# Nanobody designs against an archaeal HEPN domain-containing protein

The target is a HEPN domain-containing protein from Archaea.

Target sequence: MTSIGEHKKKIKEHLEEIEDAIDEGIEKKPITIGFHCSACSIQFLELYLHVINKISIGKIVKHDWFKKPKPEQKKEPLIERKLNVNFSKKQEIYDLIYKIEEERNILMYGKPVKNQIKEILNNFLKLKETFFGLFKNENVKI

Starting nanobody: DVQLQESGGGLVQAGGSLRLSCAASGSISSFRIIGWWRQAPGKEREFVARITRFSGPELADSVKGRFTISIDSAENTLALQMNRLKPEDTAVYYCFALGSGLYWGQGTQVTVSS

Computed backbone of the complex, before any changes:
């Protein structure tokens, strides 16, 4: 668990790398885009859960907890088993993170086409919009 | 420091139309997201419509088919065309933009009478 200030510094670094990659051309650094969109999404979630006192000191949220169980499996999603919390816009946030994680894997380990890179960026921007709104409600400046 | 200014709100009867505009002090094309949220009395702000840099317009389910969002690059304005208005659309409508931060306008009142 890092302090609120440390979370903000990590978020700022991720956002700067994503913006730089966009400015260079979204097809030039797909691995950079995939990695930072995923990592920043988790930092947003950790920071927010810390701000609303839903996560204890030392608790870590891992990006790979966002794996849906296969349809034939009758298990709770891993994220719910690892982190049983409720908060505003949870379903909307989790749906976006699930999509970002799938797209991250394509960007980092596959052969992405331009539309797949646009998709992760679009989903990440919507996630950023949502969290900035939530942080404003909690009087947290990012 | 980005300034956003809405205009075009007012009183309209159910079934009517209004066109909202949002003027920005910076170039609208520089934002990654620009759009509209609204807030009815006693409720949280809710998403209405947005345009993202990497995919076109997106509208909330409650307004899909009735509202249209667009950018006029020459005038540097964002527009929300609202058709077949319902009393449930009564709210303060806010322009917003996402760039380095999230920026909000002051809001414009839309009131739809039955």
């Amino acid at each position: 668990m890092t302090s609120i200030g440390e979370h903000k510094k990590k978020i700022k670094e991720h956002l700067e790398e994503i913006e730089d990659a966009i400015d260079e051309g979204i097809e030039k650094k797909p691995i950079t885009i995939g990695f930072h969109c995923s990592a920043c999404s988790i930092q947003f979630l950790e920071l927010y859960l810390h701000v609303i006192n839903k996560i204890s000191i030392g608790k870590i949220v891992k990006h790979d907890w966002f794996k849906k169980p296969k349809p034939e499996q009758k298990k709770e999603p891993l994220i719910e088993r690892k982190l049983n919390v409720n908060f505003s816009k949870k379903q909307e946030i989790y749906d976006l993170i699930y999509k970002i994680e799938e797209e991250r894997n394509i960007l980092m380990y596959g052969k992405p086409v331009k539309n797949q890179i646009k998709e992760i960026l679009n989903n990440f921007l919507k996630l950023k919009e949502t969290f900035f709104g939530l942080f404003k409600n909690e009087n947290v400046k990012i | 420091d980005v300034q956003l200014q809405e205009s075009g709100g007012g009183l309209v009867q159910a079934g009517g139309s209004l066109r909202l505009s949002c003027a920005a002090s910076g170039s609208i094309s520089s934002f990654r997201i620009i759009g509209w949220w609204r807030q009815a009395p006693g409720k949280e702000r809710e998403f209405v419509a947005r345009i993202t840099r990497f995919s076109g317009p997106e509208l909330a389910d409650s307004v899909k088919g009735r509202f249209t969002i667009s950018i006029d690059s020459a005038e540097n304005t964002l527009a929300l065309q609202m058709n077949r208005l319902k009393p449930e659309d009564t709210a303060v409508y806010y322009c917003f933009a996402l760039g380095s931060g999230l920026y909000w306008g002051q809001g414009t009142q839309v009131t739809v009478s039955s």

All structures and outcomes here are computed predictions, not measurements.

## 1. R32→Y

R32→Y, in CDR1, is predicted to strengthen binding to the target. The arginine forms salt bridges with target E19 and D23 and lies against I22 and L125. Tyrosine gives up the bridges but rests on E19, I22 and L125, while binder F54 gains contact with target I26. An aromatic ring seems to suit this partly hydrophobic patch better than a flexible, charged side chain. This design becomes the reference, on which further replacements are made and judged.

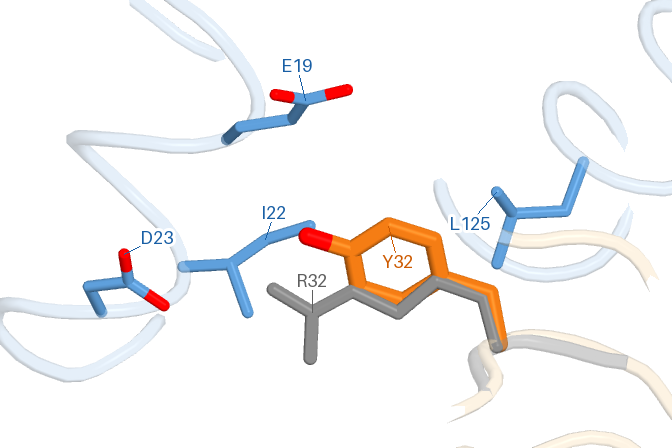
R32→Y, with the old side chain in gray, the new one in orange and target E19, I22, D23 and L125 in blue. Each close-up shows one of several predicted models, with close polar atoms joined by dashes; the description keeps to bonds found in a majority of the models.

## 2. T52→S

Predicted binding to the target after T52→S: reduced. In the reference, this CDR2 threonine hydrogen-bonds to target N122. With serine, the nanobody adopts a different pose and the bond goes to target E19 instead. Both side chains carry a hydroxyl, so threonine's extra methyl group may help hold the arrangement that faces N122. T52 stays.

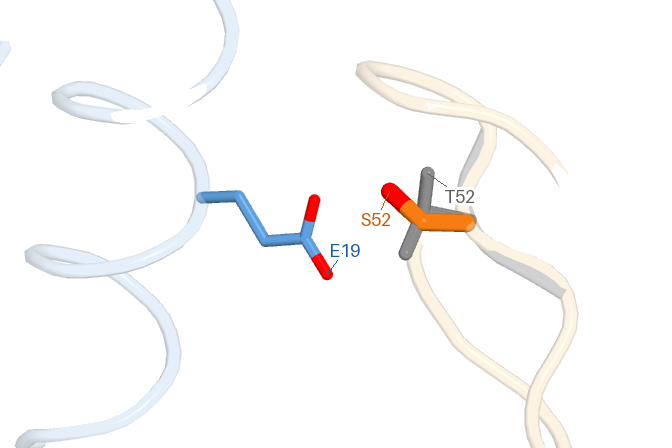
T52→S near target E19, with the old binder laid onto the new pose.

## 3. R53→Y

What R53→Y produces in the model is weaker binding. The CDR2 arginine only grazes target I22, yet the tyrosine variant cannot be placed on the target with confidence. So faint a contact does not explain the loss. The reference keeps R53.

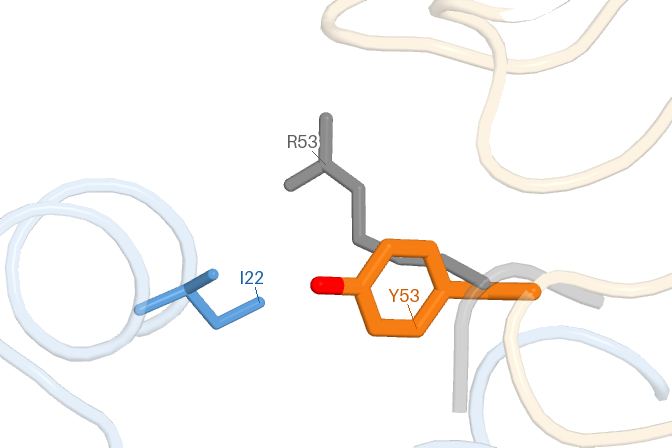
R53→Y beside target I22.

## 4. Y32→I

If the binder takes on Y32→I, its engagement with the target is expected to be severely impaired. Tyrosine covers target E19, I22 and L125, whereas isoleucine yields no reliable pose. Hydrophobicity alone appears insufficient here, perhaps because a short, branched side chain lacks the reach to span the patch. Y32 is retained.

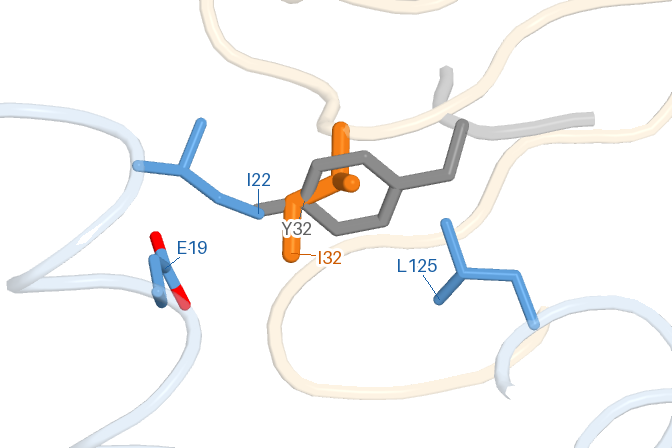
Y32→I with target E19, I22 and L125.

## 5. S55→G

With S55→G present, the binder's hold on the target is predicted to tighten. This CDR2 position only brushes target N122, both in the reference and after the replacement. The gains lie elsewhere, as binder I33 and E58 settle against target K126. Glycine has no side chain and allows more backbone conformations, which may let the loop and its neighbours seat better. The design with G55 is the new reference.

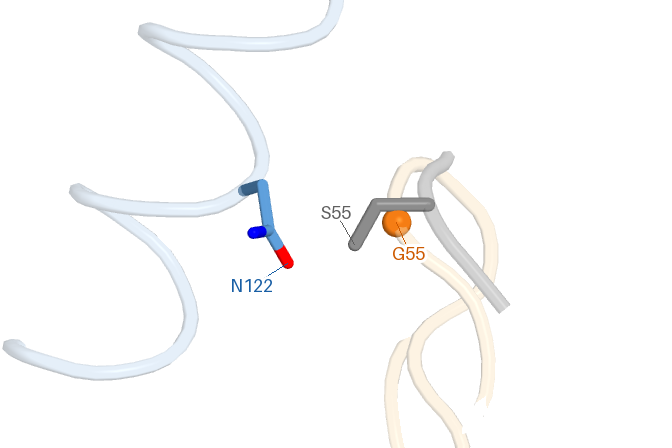
S55→G next to target N122.

## 6. S100→R

S100→R, in CDR3, strengthens computed binding to the target. Serine makes only glancing contact with target E19, K128 and F132. Arginine lies along E19 and forms a salt bridge with it, and the position gains a backbone hydrogen bond to K128. Packing is lost between binder I33 and target E129, and between binder L98 and target F132. The trade probably pays because E19 regains a positive partner, which it lost in design 1. R100 is carried forward.

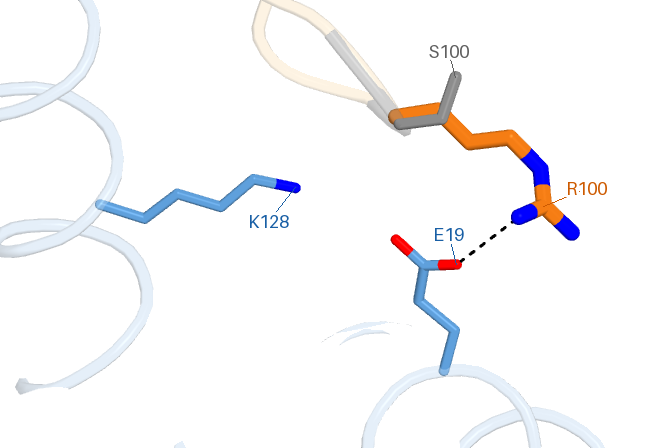
S100→R with target E19 and K128.

## 7. T52→S/R100→S/G101→D

Modelled binding after T52→S/R100→S/G101→D: sharply reduced. The nanobody sits differently, without the hydrogen bond from T52 to target N122 or the links from R100 to target E19 and K128. S52 bonds to E19 instead. CDR3 turns to target K114, through a backbone hydrogen bond at S100 and a salt bridge from D101, where glycine had only skimmed target F132. Both serines are already disfavored individually, so the effect of D101 cannot be separated. The reference stands.

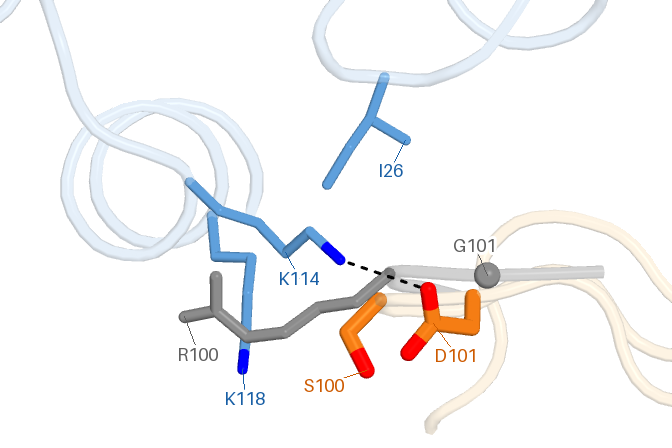
R100→S/G101→D with target I26, K114 and K118, the old binder superimposed on the new pose.

## 8. Y32→F/I33→T/E58→D

What Y32→F/I33→T/E58→D produces is weaker predicted binding. F32 keeps the tyrosine's packing partners. T33, in CDR1, scarcely reaches target L125 and E129, where isoleucine rested on L125 and K126. D58, in CDR2, keeps the salt bridge to target K126 but no longer packs against it. Binder W37 gains contact with target E129, while R100 loses its backbone bond to target K128. The smaller side chains at 33 and 58 may loosen the fit, though no single replacement can be blamed. None is kept.

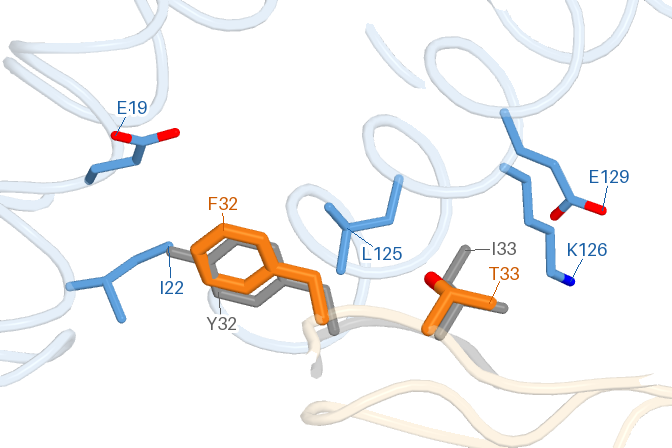
Y32→F/I33→T among target E19, I22, L125, K126 and E129.

## 9. F54→L

If the binder takes on F54→L, its predicted engagement is greatly impaired. The CDR2 phenylalanine spans target I22, I26, K118, L121 and L125, and leucine retains only L121. The pose shifts, binder I33, L98 and R100 lose contacts, and framework R45 comes near the like charge of target K136. This broad, mostly hydrophobic surface seems to need the area of an aromatic ring. The reference is unchanged.

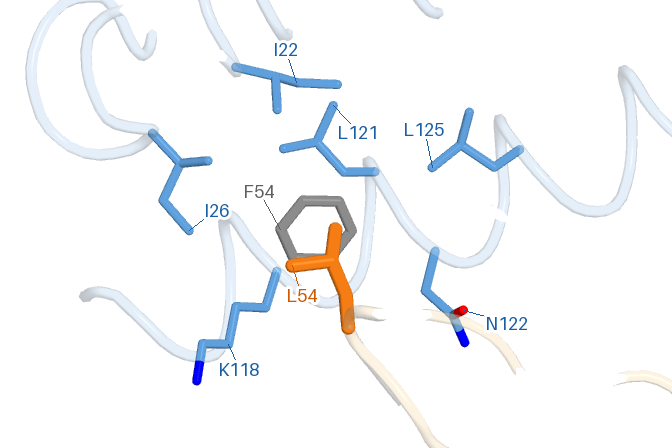
F54→L with target I22, I26, K118, L121, N122 and L125.

## 10. G55→S

Once G55→S is present, the binder's hold is expected to loosen. The restored serine sits against target N122 and hydrogen-bonds to it, where glycine hardly touches it. The added contacts do not account for the result, but it agrees with design 5: backbone freedom or lack of bulk may be worth more here than a hydrogen bond. G55 stays.

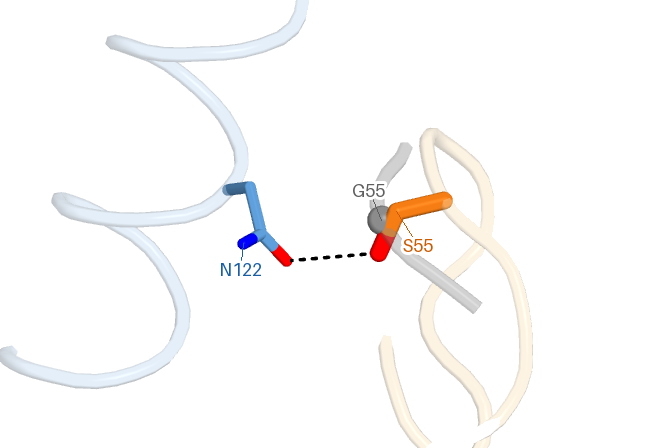
G55→S beside target N122.

## 11. E58→Q

E58→Q greatly weakens predicted binding to the target. Glutamate lies against target K126 and forms a salt bridge with it, whereas glutamine only brushes K126 and N122. The backbone bond between binder R100 and target K128 also disappears. Since glutamine is similar in size but neutral, the negative charge is probably what secures this contact. The reference keeps E58.

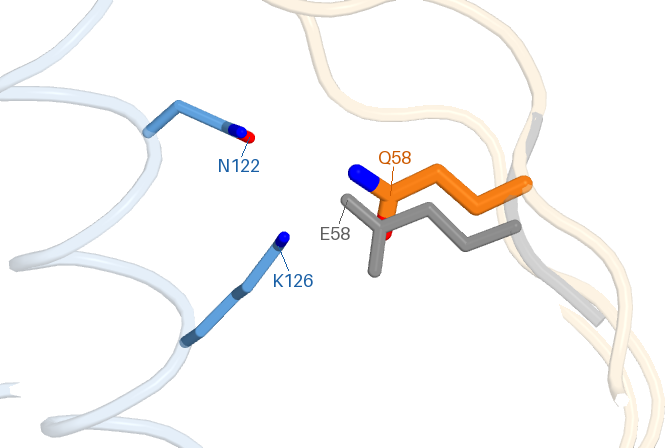
E58→Q with target N122 and K126.

## 12. I33→Y

Computed binding after I33→Y: much reduced. Tyrosine preserves isoleucine's contact with target L125 and K126, adds E129, and hydrogen-bonds to the target backbone at N122 and K126. Elsewhere, however, binder R100 loses its backbone bond to target K128, and binder R45 approaches the positive target K136. Fitting so large a ring may improve the local contacts at the expense of the wider interface. The replacement is dropped.

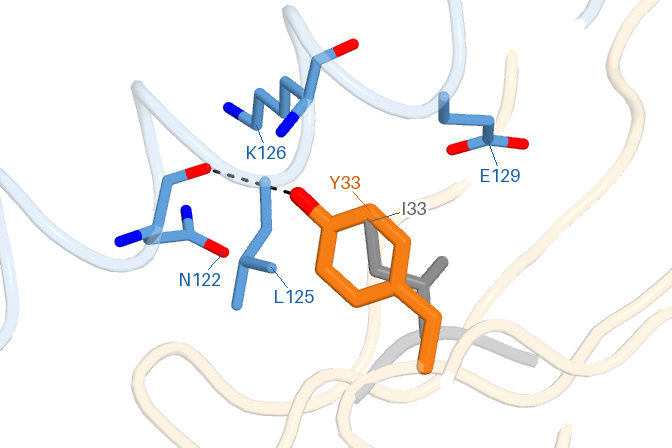
I33→Y among target N122, L125, K126 and E129.

## 13. L98→H

What L98→H produces in the model is far weaker binding. This CDR3 leucine lies across target L125, K128 and E129. Histidine engages only K128, by packing and a hydrogen bond, and binder G99 and R100 both lose their backbone bonds to that lysine. Binder R45 again nears target K136, and a new salt bridge from R100 to target D20 does not make up the difference. A polar ring seems to unseat a loop that leucine holds in place. L98 remains.

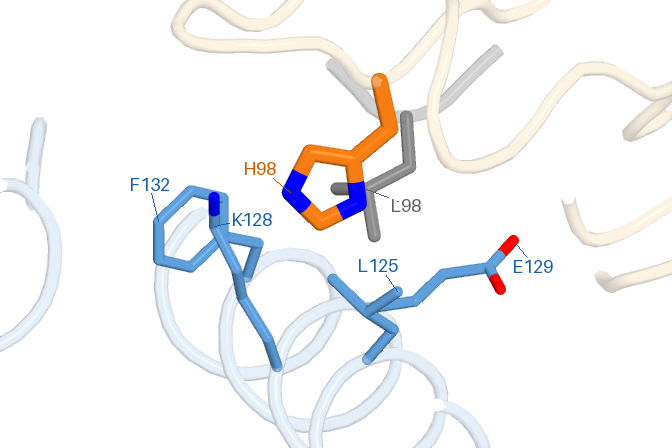
L98→H with target L125, K128, E129 and F132.

## 14. Y32→S

If the binder takes on Y32→S, its engagement is predicted to suffer badly. Serine touches target L125 but loses E19 and I22. CDR3 changes too: L98 trades target L125 for F132, and R100 loses its backbone bond to target K128. Together with design 4, this suggests that position 32 needs a large side chain with reach. The reference keeps its tyrosine.

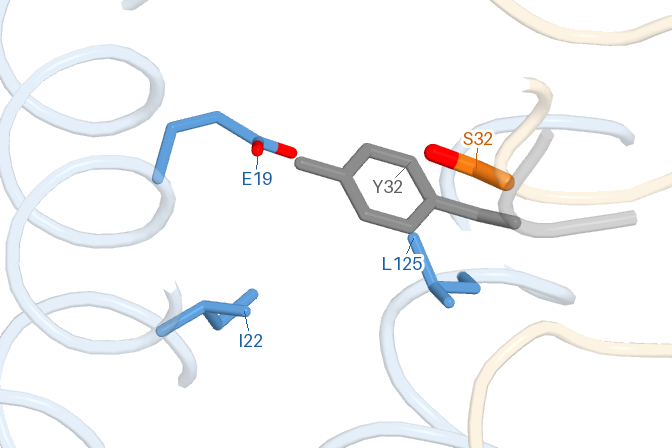
Y32→S facing target E19, I22 and L125.

## 15. G99→Y

With G99→Y in CDR3, the binder's modelled hold on the target loosens. Both residues make the same backbone hydrogen bond to target K128, so the contacts leave the decline unexplained. The ring finds no steady partner and may simply restrict the loop. G99 is retained.

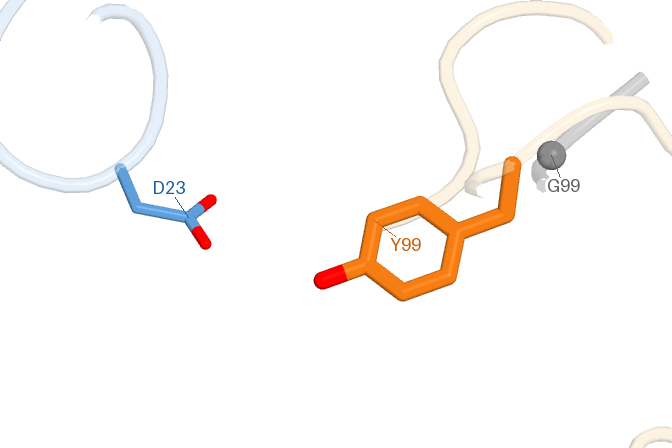
G99→Y shown with target D23.

## 16. I33→H/I34→V/F54→Y

I33→H/I34→V/F54→Y is predicted to strengthen binding to the target. H33 keeps the packing against target L125 and K126 and adds a hydrogen bond to E129. Position 34 has no lasting target contact before or after. Y54 still covers target I26, K118, L121 and L125, though no longer I22, and binder Y32 leaves target E19.

In the framework, W37 gains packing against target E129, and E44 gains a hydrogen bond to target S88 and a salt bridge with K89. Histidine may offer E129 a polar partner without the bulk of tyrosine, but no replacement is tested alone, so the credit belongs to the set. All three enter the reference.

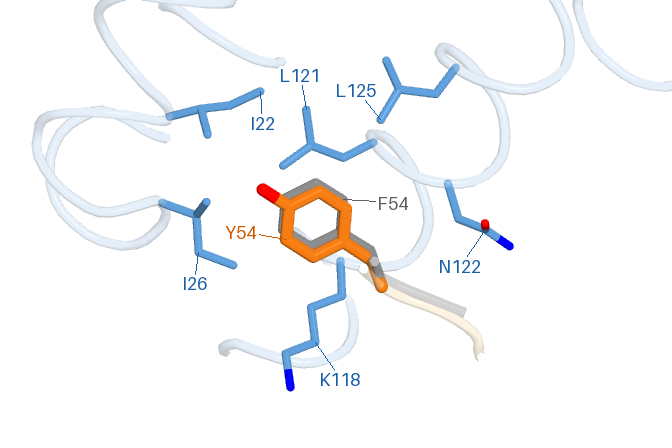
F54→Y with target I22, I26, K118, L121, N122 and L125.

## 17. R50→W

Predicted binding after R50→W: greatly reduced. The CDR2 arginine forms a salt bridge with target E129 and rests against K126 despite their like charges. With tryptophan, no dependable pose emerges. The bridge probably outweighs the nearby repulsion, although the rigid bulk of tryptophan could also be responsible. R50 stays.

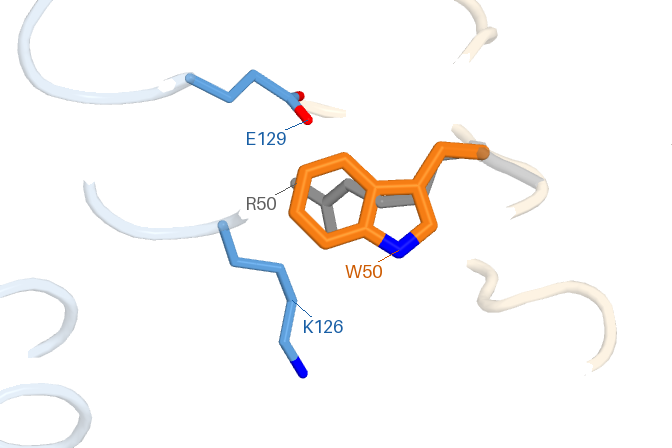
R50→W with target K126 and E129, the variant laid onto the earlier design's pose.

## 18. F96→L

What F96→L produces is weaker computed binding. Either side chain at this CDR3 position meets target E129. The losses are in the framework, where W37 parts from target K89 and E44 loses its bonds to target S88 and K89. The larger ring may help keep that face of the nanobody against the target loop. The reference keeps F96.

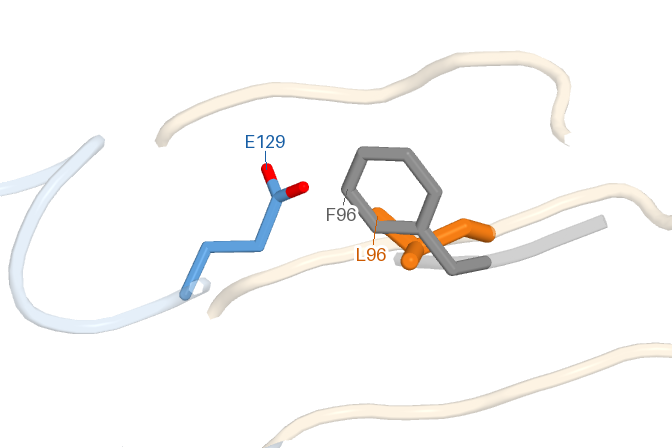
F96→L beside target E129.

## The resulting nanobody

Design 16 is the best overall, with far better predicted binding than the start and a confidently modelled interface. It carries R32→Y/I33→H/I34→V/F54→Y/S55→G/S100→R.

Final sequence: DVQLQESGGGLVQAGGSLRLSCAASGSISSFYHVGWWRQAPGKEREFVARITRYGGPELADSVKGRFTISIDSAENTLALQMNRLKPEDTAVYYCFALGRGLYWGQGTQVTVSS

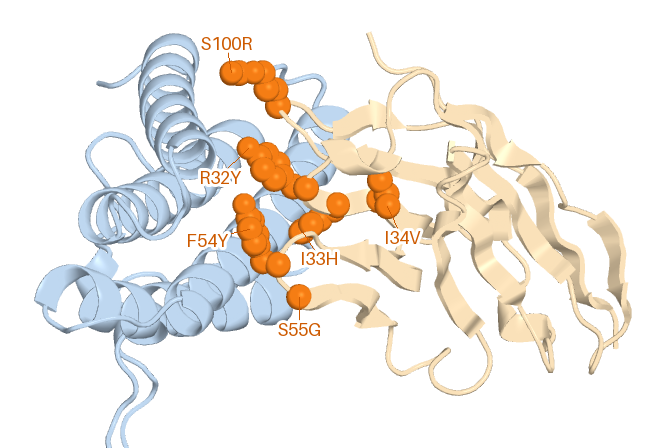
The whole final complex, with the target in pale blue, the binder in pale orange and side chains that differ from the start as orange spheres.

## What this target wants from a binder

The predictions favor aromatic rings at binder positions 32 and 54, over the hydrophobic surface formed by target I22, I26, L121 and L125. Tyrosine does best at 32, and either phenylalanine or tyrosine serves at 54. Binder position 33 appears to suit a medium-sized residue, isoleucine or histidine, against target L125 and K126.

Around this surface they favor complementary charges: binder R100 for target E19, E58 for target K126, R50 for target E129 and, in the final model, E44 for target K89. In the binder's loops they prefer T52, R53, F96 and a nonpolar L98, with glycine at 55 and 99.

They disfavor smaller, nonaromatic residues at 32 or 54, tyrosine at 33, histidine at 98, and the neutral replacements tried at 50 and 58. Several poorer designs also lose the backbone bond from binder R100 to target K128, or bring binder R45 close to target K136. An added local hydrogen bond does not by itself improve predicted binding, so each replacement is best judged across the whole interface.